Nanobody designs against a PepSY domain-containing protein

The starting design is a nanobody that sits with its CDRs and part of its framework around an exposed methionine on the target, a PepSY domain-containing protein from Rhodospirillales. Structures and outcomes alike come from computation, and nothing here is measured. Numbering is sequential along each chain, not by an antibody scheme.

Target: MHRRLLLAGLMLALPARAQPLLPLPEAVRRVEARYLGRMIEAEVVPGRYHEMTPVVYELRWLTPRGDVLRIRVSAVDGALLDVNGQGMLEARRP

Starting design: QVQLVESGGGLVQAGGSLRLSCAASGYTSSISVMGWYRQAPGKERELVAGIVTSSGTTYYADSVKGRFTISRDNAKNTVYLQMNSLKPEDTAVYYCAARVRGEISKTYWGQGTQVTVSS

Folding the sequences together gives this model.
Amino acid sequence: MHRRLLLAGLMLALPARAQPLLPLPEAVRRVEARYLGRMIEAEVVPGRYHEMTPVVYELRWLTPRGDVLRIRVSAVDGALLDVNGQGMLEARRP
Amino acid sequence: QVQLVESGGGLVQAGGSLRLSCAASGYTSSISVMGWYRQAPGKERELVAGIVTSSGTTYYADSVKGRFTISRDNAKNTVYLQMNSLKPEDTAVYYCAARVRGEISKTYWGQGTQVTVSS
């Protein structure tokens, strides 16, 4: 019963009343197009007021040099909103 | 460069309607999202509504859902905000905003248009 209530609440927030979100694999492909490395962690968080999106994928991104970047991707259109961390310039694709 | 110019603001009584327009100019073919924010006196600017240009997907703040409708005329690079059932708490400066495909951390803003809802 309690698991159903949690699922129903989440489902009401996502599928019935929310607009479609970009799938996480597509968000990852958007980052791969701009940065070398791979995703090691992802979190779904609210957008900041200036980001023009209600939902953001906040990714931890492991670069070839071993740095971990924090990358924010809009869940509505796949835009890269922010890239932070040591090695971000070196990890950028030309 | 993208320039955004809002129009359609004004004074309206509670329960009334207004339609805001935002015309985009410059490199408009690269715009990926257009939308509206508002800022009431003493408050932070908040997202009201947005539209994704490629898919047409729209989204709204909970406080305006069911009352406001965003739409876009691609031929004119113009976004509209139809505001119905207006309340005094909708009083704010409304800003058009846009993001351009490929530009990280950059949001373009209009100069704003005042909407005042009186009781």

Binder V33, Y37, Y59, A97, R99 and T107 surround that methionine, target M52. CDR2 reaches target Q19, P20 and V76, while in CDR3, I104 lies against target L80, L81 and D82 and S105 pairs with the backbone of target L81. This is the first incumbent, the best design so far, which each round edits and is compared with.

Round 1 changes R to Y at position 99, I to L at 104 and S to F at 105. The predicted effect on binding is strongly unfavorable. The old residues all meet target L81, so the edits may disturb one shared patch, but the variant has no reliable pose to confirm this.

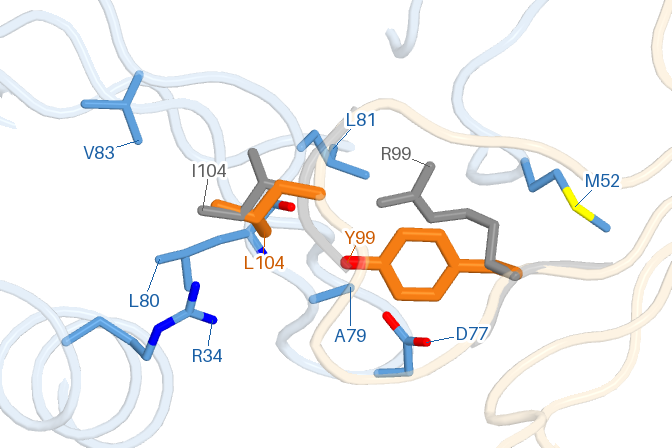
I to L at 104 and R to Y at 99, overlaid on the earlier pose near target M52 and L81, with old side chains gray, new ones orange and target residues blue. These views use one predicted model apiece and draw its polar contacts as dashes; the text counts only contacts that most of the models share.

Round 2 changes S to N at position 32, G to V at 35 and Y to M at 59. The predicted verdict is a badly impaired binder. No trustworthy pose emerges. Methionine cannot reproduce the hydrogen bond from binder Y59 to the target M52 backbone, and valine may crowd the space beside M52.

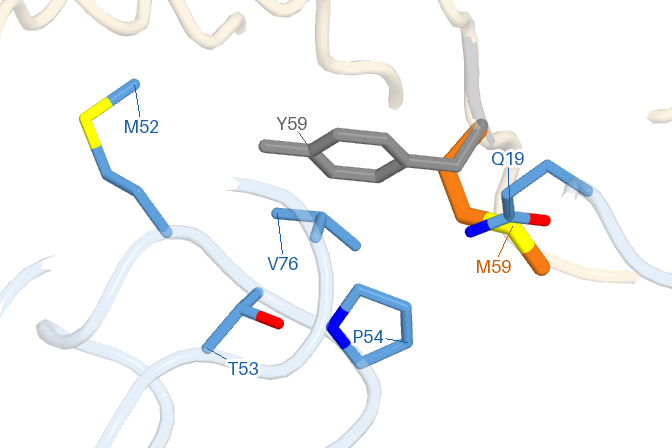
Y to M at 59, overlaid on the earlier pose near target M52, T53 and P54.

Round 3 changes Y to N at position 59, I to L at 104 and S to Y at 105. A large impairment is predicted. The placement is again uncertain. Asparagine is probably too short to cover target Q19, P54 and V76 as tyrosine does, though the CDR3 edits could contribute.

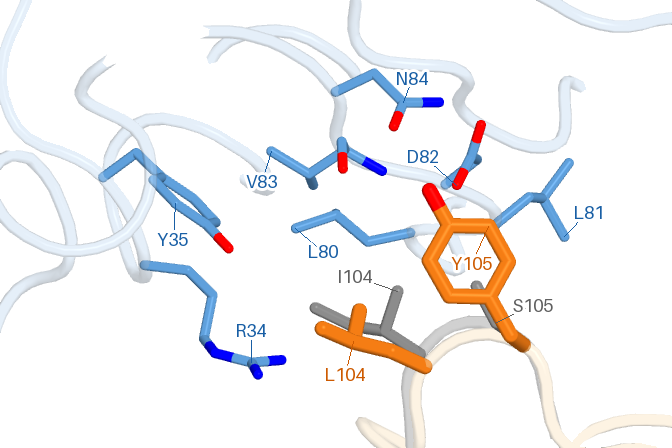
I to L at 104 and S to Y at 105, overlaid on the earlier pose near target L80 to V83.

Round 4 changes S to N at position 55 and E to W at 103. Predicted binding appears enhanced. Binder E103 only grazes target L80, whereas W103 packs against target R34, Y35 and R92 and hydrogen bonds to R34 and Y35. A broad indole ring suits tyrosine and the flat faces of arginines. Binder R99 also gains a salt bridge to target D77 and hydrogen bonds to the E51 and M52 backbone. Position 55 makes no steady contact, so tryptophan is the likelier cause. Both edits enter the incumbent.

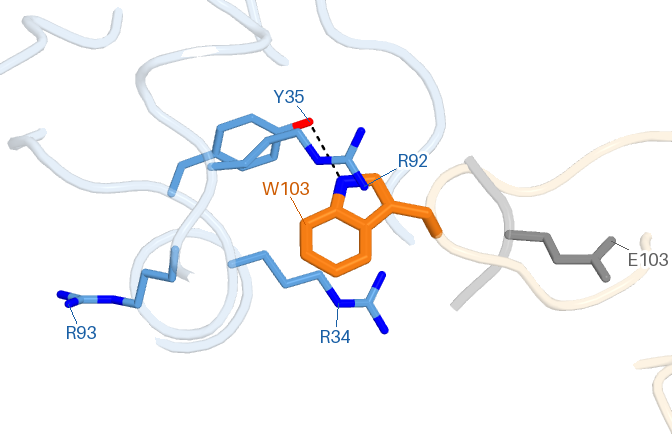
E to W at 103, beside target R34, Y35 and R92.

Round 5 changes T to I at position 57, T to P at 58 and T to S at 107. The computed call is favorable. Binder I57 packs on target Q19 and P20, where the incumbent's threonine makes only glancing contact, plausibly because isoleucine offers more nonpolar surface. Binder P58 stays peripheral, and S107 keeps the hydrogen bond to the target H50 backbone while giving up packing on M52. All three edits carry forward.

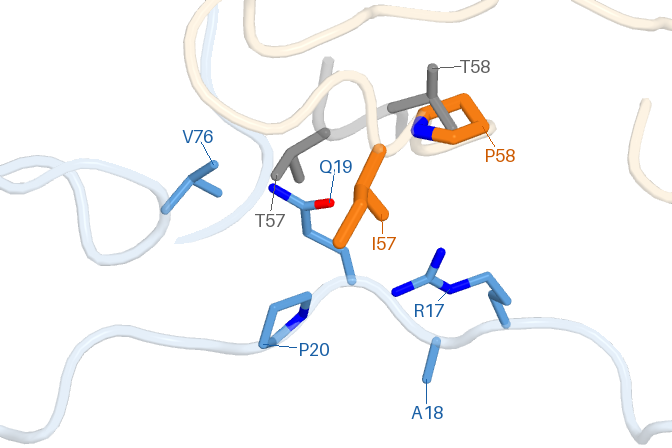
T to I at 57 and T to P at 58, beside target Q19 and P20.

Round 6 changes V to Y at position 33, M to V at 34, I to V at 57 and Y to G at 59. The model's verdict is an impaired binder. Binder Y33 still meets target M52, but V57 no longer reaches target P20, and glycine loses the tyrosine's packing and hydrogen bond. The thinner CDR2 surface probably contributes, and the incumbent stays.

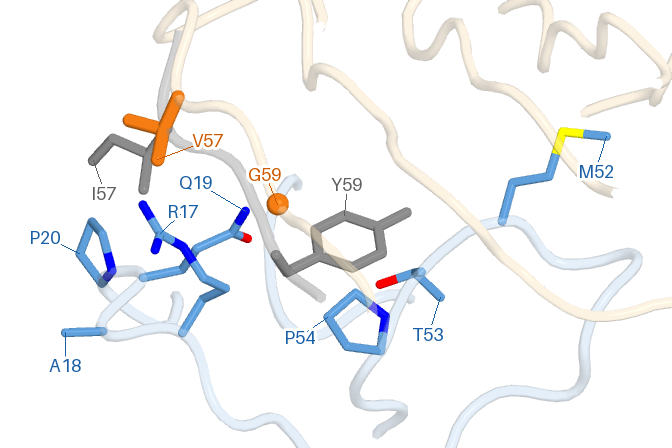
I to V at 57 and Y to G at 59, near target Q19, P20 and P54.

Round 7 changes I to L at position 57, A to I at 97, G to Y at 102 and S to D at 105. The prediction is a large impairment. Binder L57 slips off target P20, and Y102 loses the backbone hydrogen bond that glycine makes to target R34. Binder D105 keeps the backbone pairing, by now with target L80, but S107 lets go of target H50. The losses are too scattered to assign to one edit.

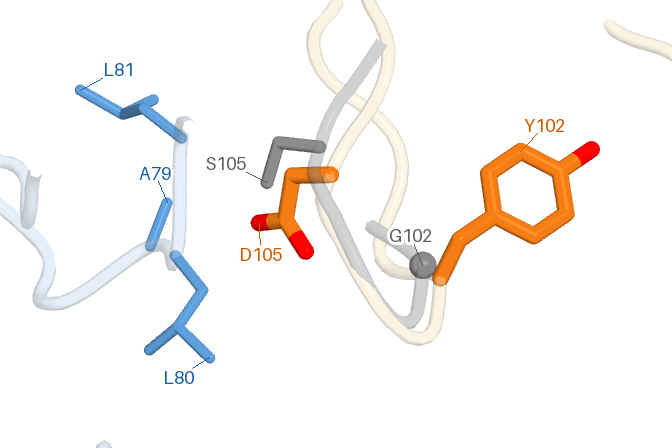
S to D at 105 and G to Y at 102, with target A79, L80 and L81.

Round 8 changes V to A at position 33, A to M at 97, R to T at 99 and G to K at 102. Modelled binding appears greatly diminished, with no dependable pose. Three of these positions line the space around target M52, and threonine has neither the reach nor the charge to replace arginine's salt bridge to target D77.

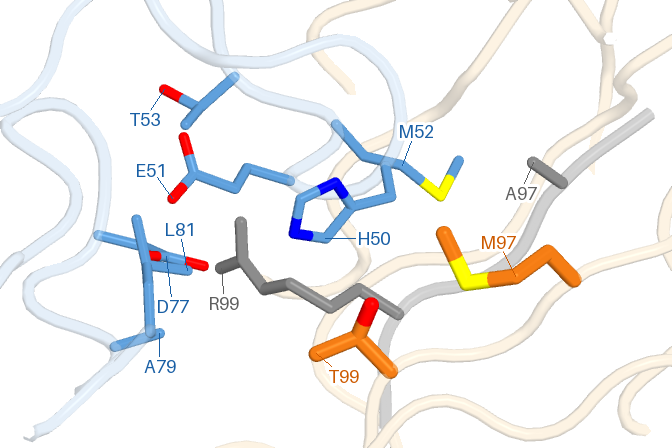
R to T at 99 and A to M at 97, near target M52 and D77.

Round 9 changes P to T at position 58, W to E at 103 and S to T at 107. The predicted effect is strongly unfavorable. Binder T107 regains packing on target M52, but E103 holds nothing of target R34, Y35 or R92, and binder R99 loses its salt bridge and hydrogen bonds. Despite the arginines, this patch seems to favor a ring over an opposite charge.

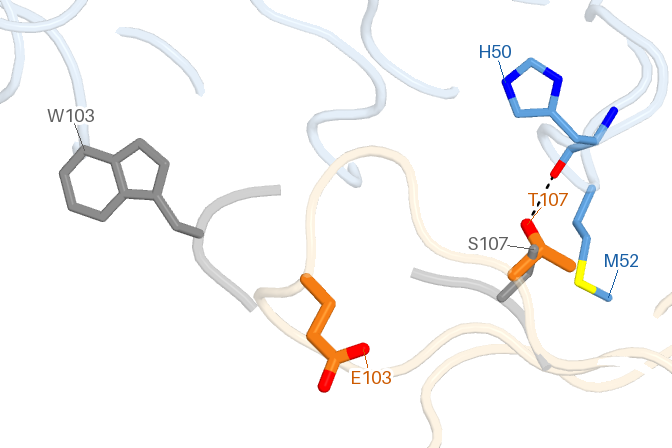
W to E at 103 and S to T at 107, with the old binder overlaid on the new pose near target H50 and M52.

Round 10 changes V to H at position 52, I to T at 57, R to Q at 99 and G to P at 102. The computed verdict is a much poorer binder. The pose is unresolved, but glutamine cannot form the salt bridge to target D77, and proline may restrict the CDR3 turn beside target R34.

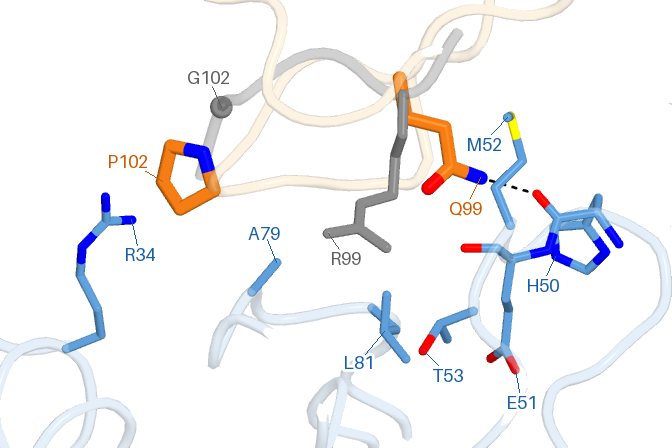
R to Q at 99 and G to P at 102, near target R34, E51 and M52.

Round 11 changes V to L at position 33 and G to R at 102. A large impairment is expected. Binder L33 still packs on target M52, while R102 loses the backbone hydrogen bond to target R34 and binder R99 comes off target L81. The repeated loss at 102 suggests that the turn needs glycine's flexibility, though leucine may share the blame.

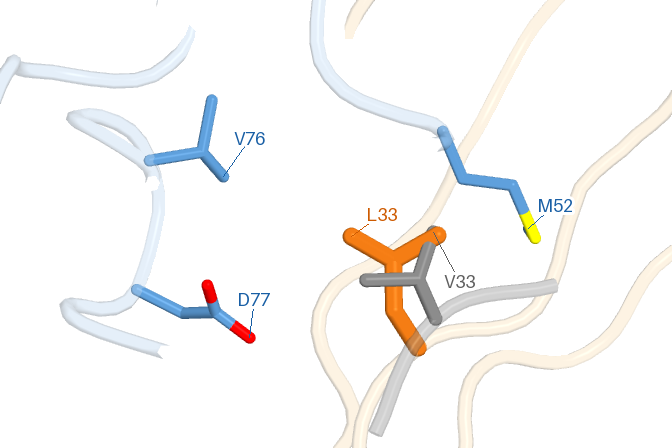
V to L at 33, near target M52, V76 and D77.

Round 12 changes V to L at position 52 and S to Y at 105. Predicted binding appears diminished. Binder L52 adds packing on target V76 and D77, and Y105 reaches target H50, E51 and L81. However, binder R99 and I104 both lose L81, and I104 also leaves target V83. The new ring may be displacing better contacts.

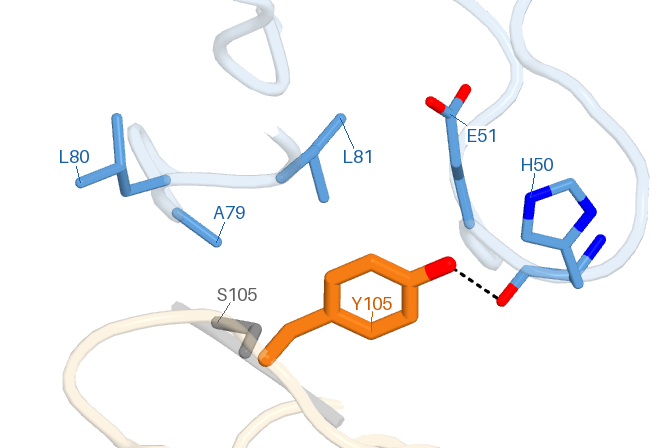
S to Y at 105, among target H50, E51 and L81.

Round 13 changes Y to F at position 59 and I to T at 104. The modelled call is unfavorable. Binder F59 keeps target P54 but loses Q19 and, lacking a hydroxyl, the hydrogen bond to the M52 backbone. Binder T104 retains target L80 and L81 but loses D82 and V83. Either loss could explain the result.

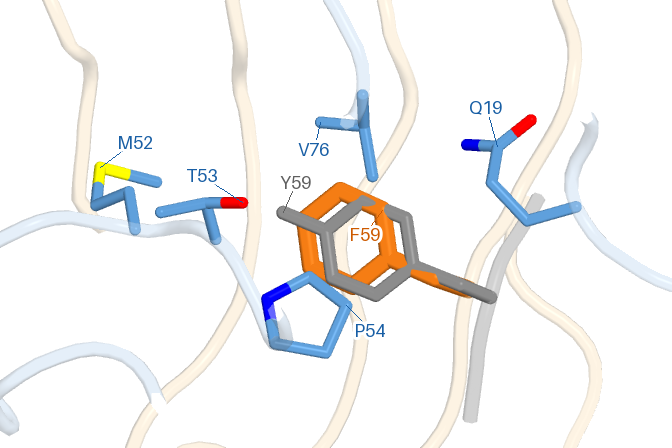
Y to F at 59, near target M52 and P54.

Round 14 changes A to V at position 97 and S to Y at 107. The predicted verdict is a weaker binder. Both new residues pack on target M52, and binder Y107 trades the hydrogen bond to the target H50 backbone for one to E51. Binder W109 loses target Y49, which suggests the added bulk shifts this edge of the interface.

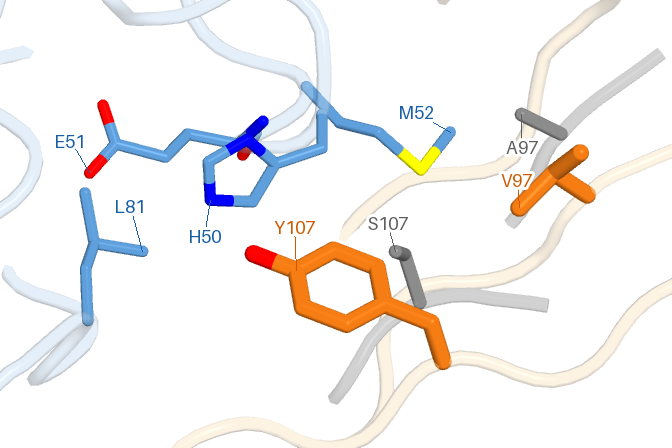
S to Y at 107 and A to V at 97, beside target H50, E51 and M52.

Round 15 changes P to Q at position 58 and W to E at 103. The model indicates a large impairment. Position 58 only brushes target Q19 either way, while binder E103 again abandons the tryptophan's patch and the backbone pairing of binder S105 breaks. This strengthens the case for W103.

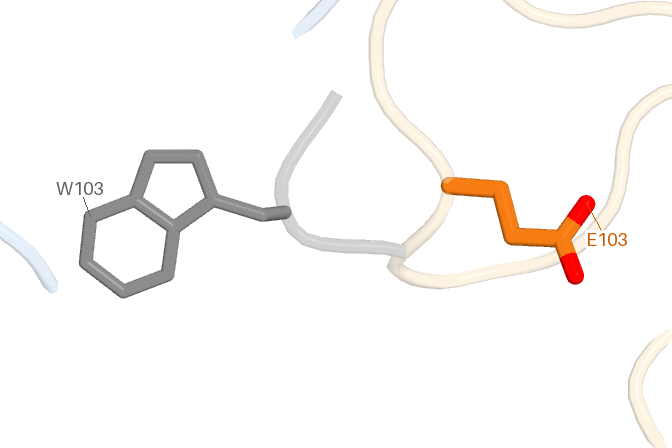
W to E at 103, with the old binder overlaid on the new pose and no target residue close enough to draw.

Round 16 changes S to L at position 32, A to L at 97 and R to H at 99. Computed binding appears greatly diminished, and no credible pose is found. Histidine is shorter than arginine and mostly uncharged, a poor partner for target D77, and leucine at 97 may crowd target M52.

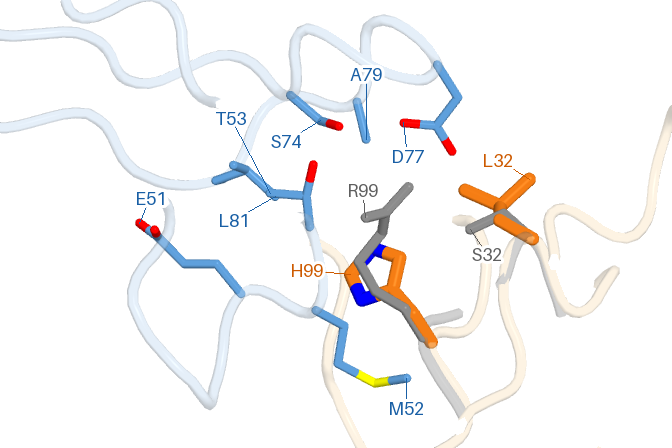
R to H at 99 and S to L at 32, overlaid on the earlier pose near target M52 and D77.

Round 17 changes S to G at position 30, T to I at 53, R to E at 101 and S to A at 105. The predicted effect is favorable. The first three positions have no steady target contact before or after, and binder A105 keeps the backbone pairing with target L80, which needs no side-chain hydroxyl. The contacts do not explain the gain. All four edits join the incumbent.

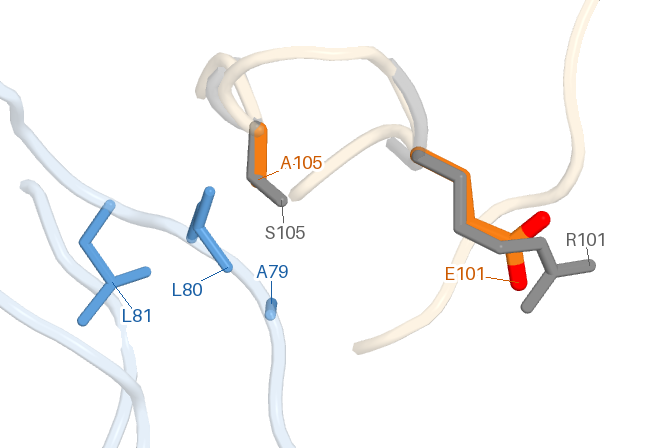
S to A at 105 and R to E at 101, with target A79, L80 and L81.

Round 18 changes R to T at position 99, I to L at 104 and S to G at 107. The modelled verdict is a severely impaired binder. Binder T99 loses the salt bridge to target D77 and the hydrogen bonds to E51 and M52. Binder L104 trades target L81 for D82, and G107 drops the hydrogen bond to target H50. Much of the hold around the methionine goes at once.

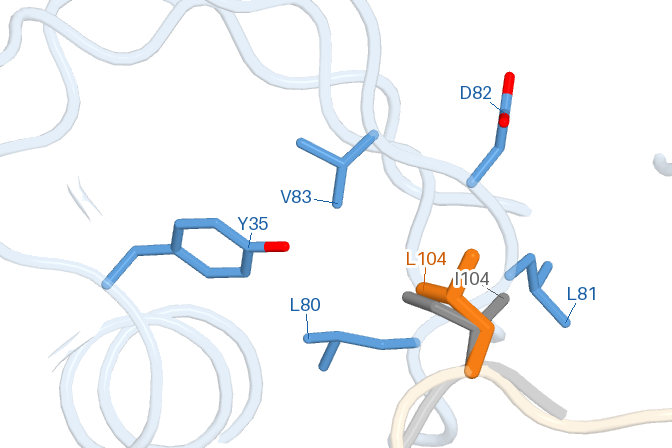
I to L at 104, beside target L80, L81 and D82.

The best design is the round 17 incumbent, which combines the edits of rounds 4, 5 and 17. It has a confident modelled interface and is predicted to bind far better than the start.

Final design: QVQLVESGGGLVQAGGSLRLSCAASGYTSGISVMGWYRQAPGKERELVAGIVISNGIPYYADSVKGRFTISRDNAKNTVYLQMNSLKPEDTAVYYCAARVEGWIAKSYWGQGTQVTVSS

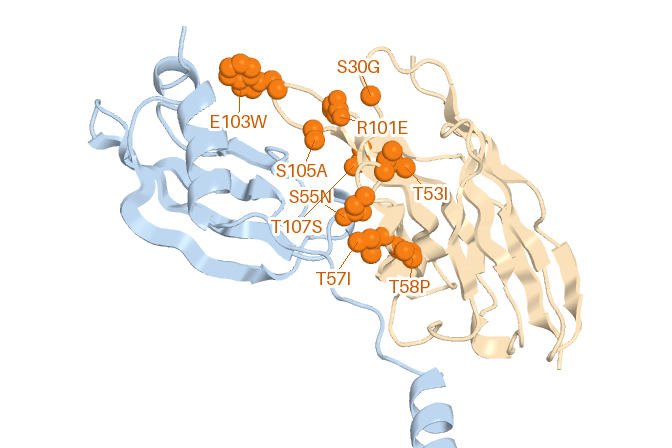
The final complex, with the target pale blue, the binder pale orange and side chains that differ from the start as orange spheres.

The predictions favor a binder that encloses target M52 with compact V33 and A97 alongside Y37, and bonds to the surrounding backbone through the hydroxyls of Y59 and S107. They favor arginine at 99, long and charged enough to bridge target D77, and tryptophan at 103 against target R34, Y35 and R92, preceded by glycine at 102. Isoleucine suits both 57, over target Q19 and P20, and 104, over target L80 and L81, while a small residue at 105 leaves the backbone pairing uncrowded.

The predictions disfavor replacing binder R99, G102, W103 or Y59, and adding bulk at 33, 97, 105 or 107, even when it brings new contacts. Every round combines edits, so these preferences are inferences from recurring patterns, and no single edit's effect is isolated.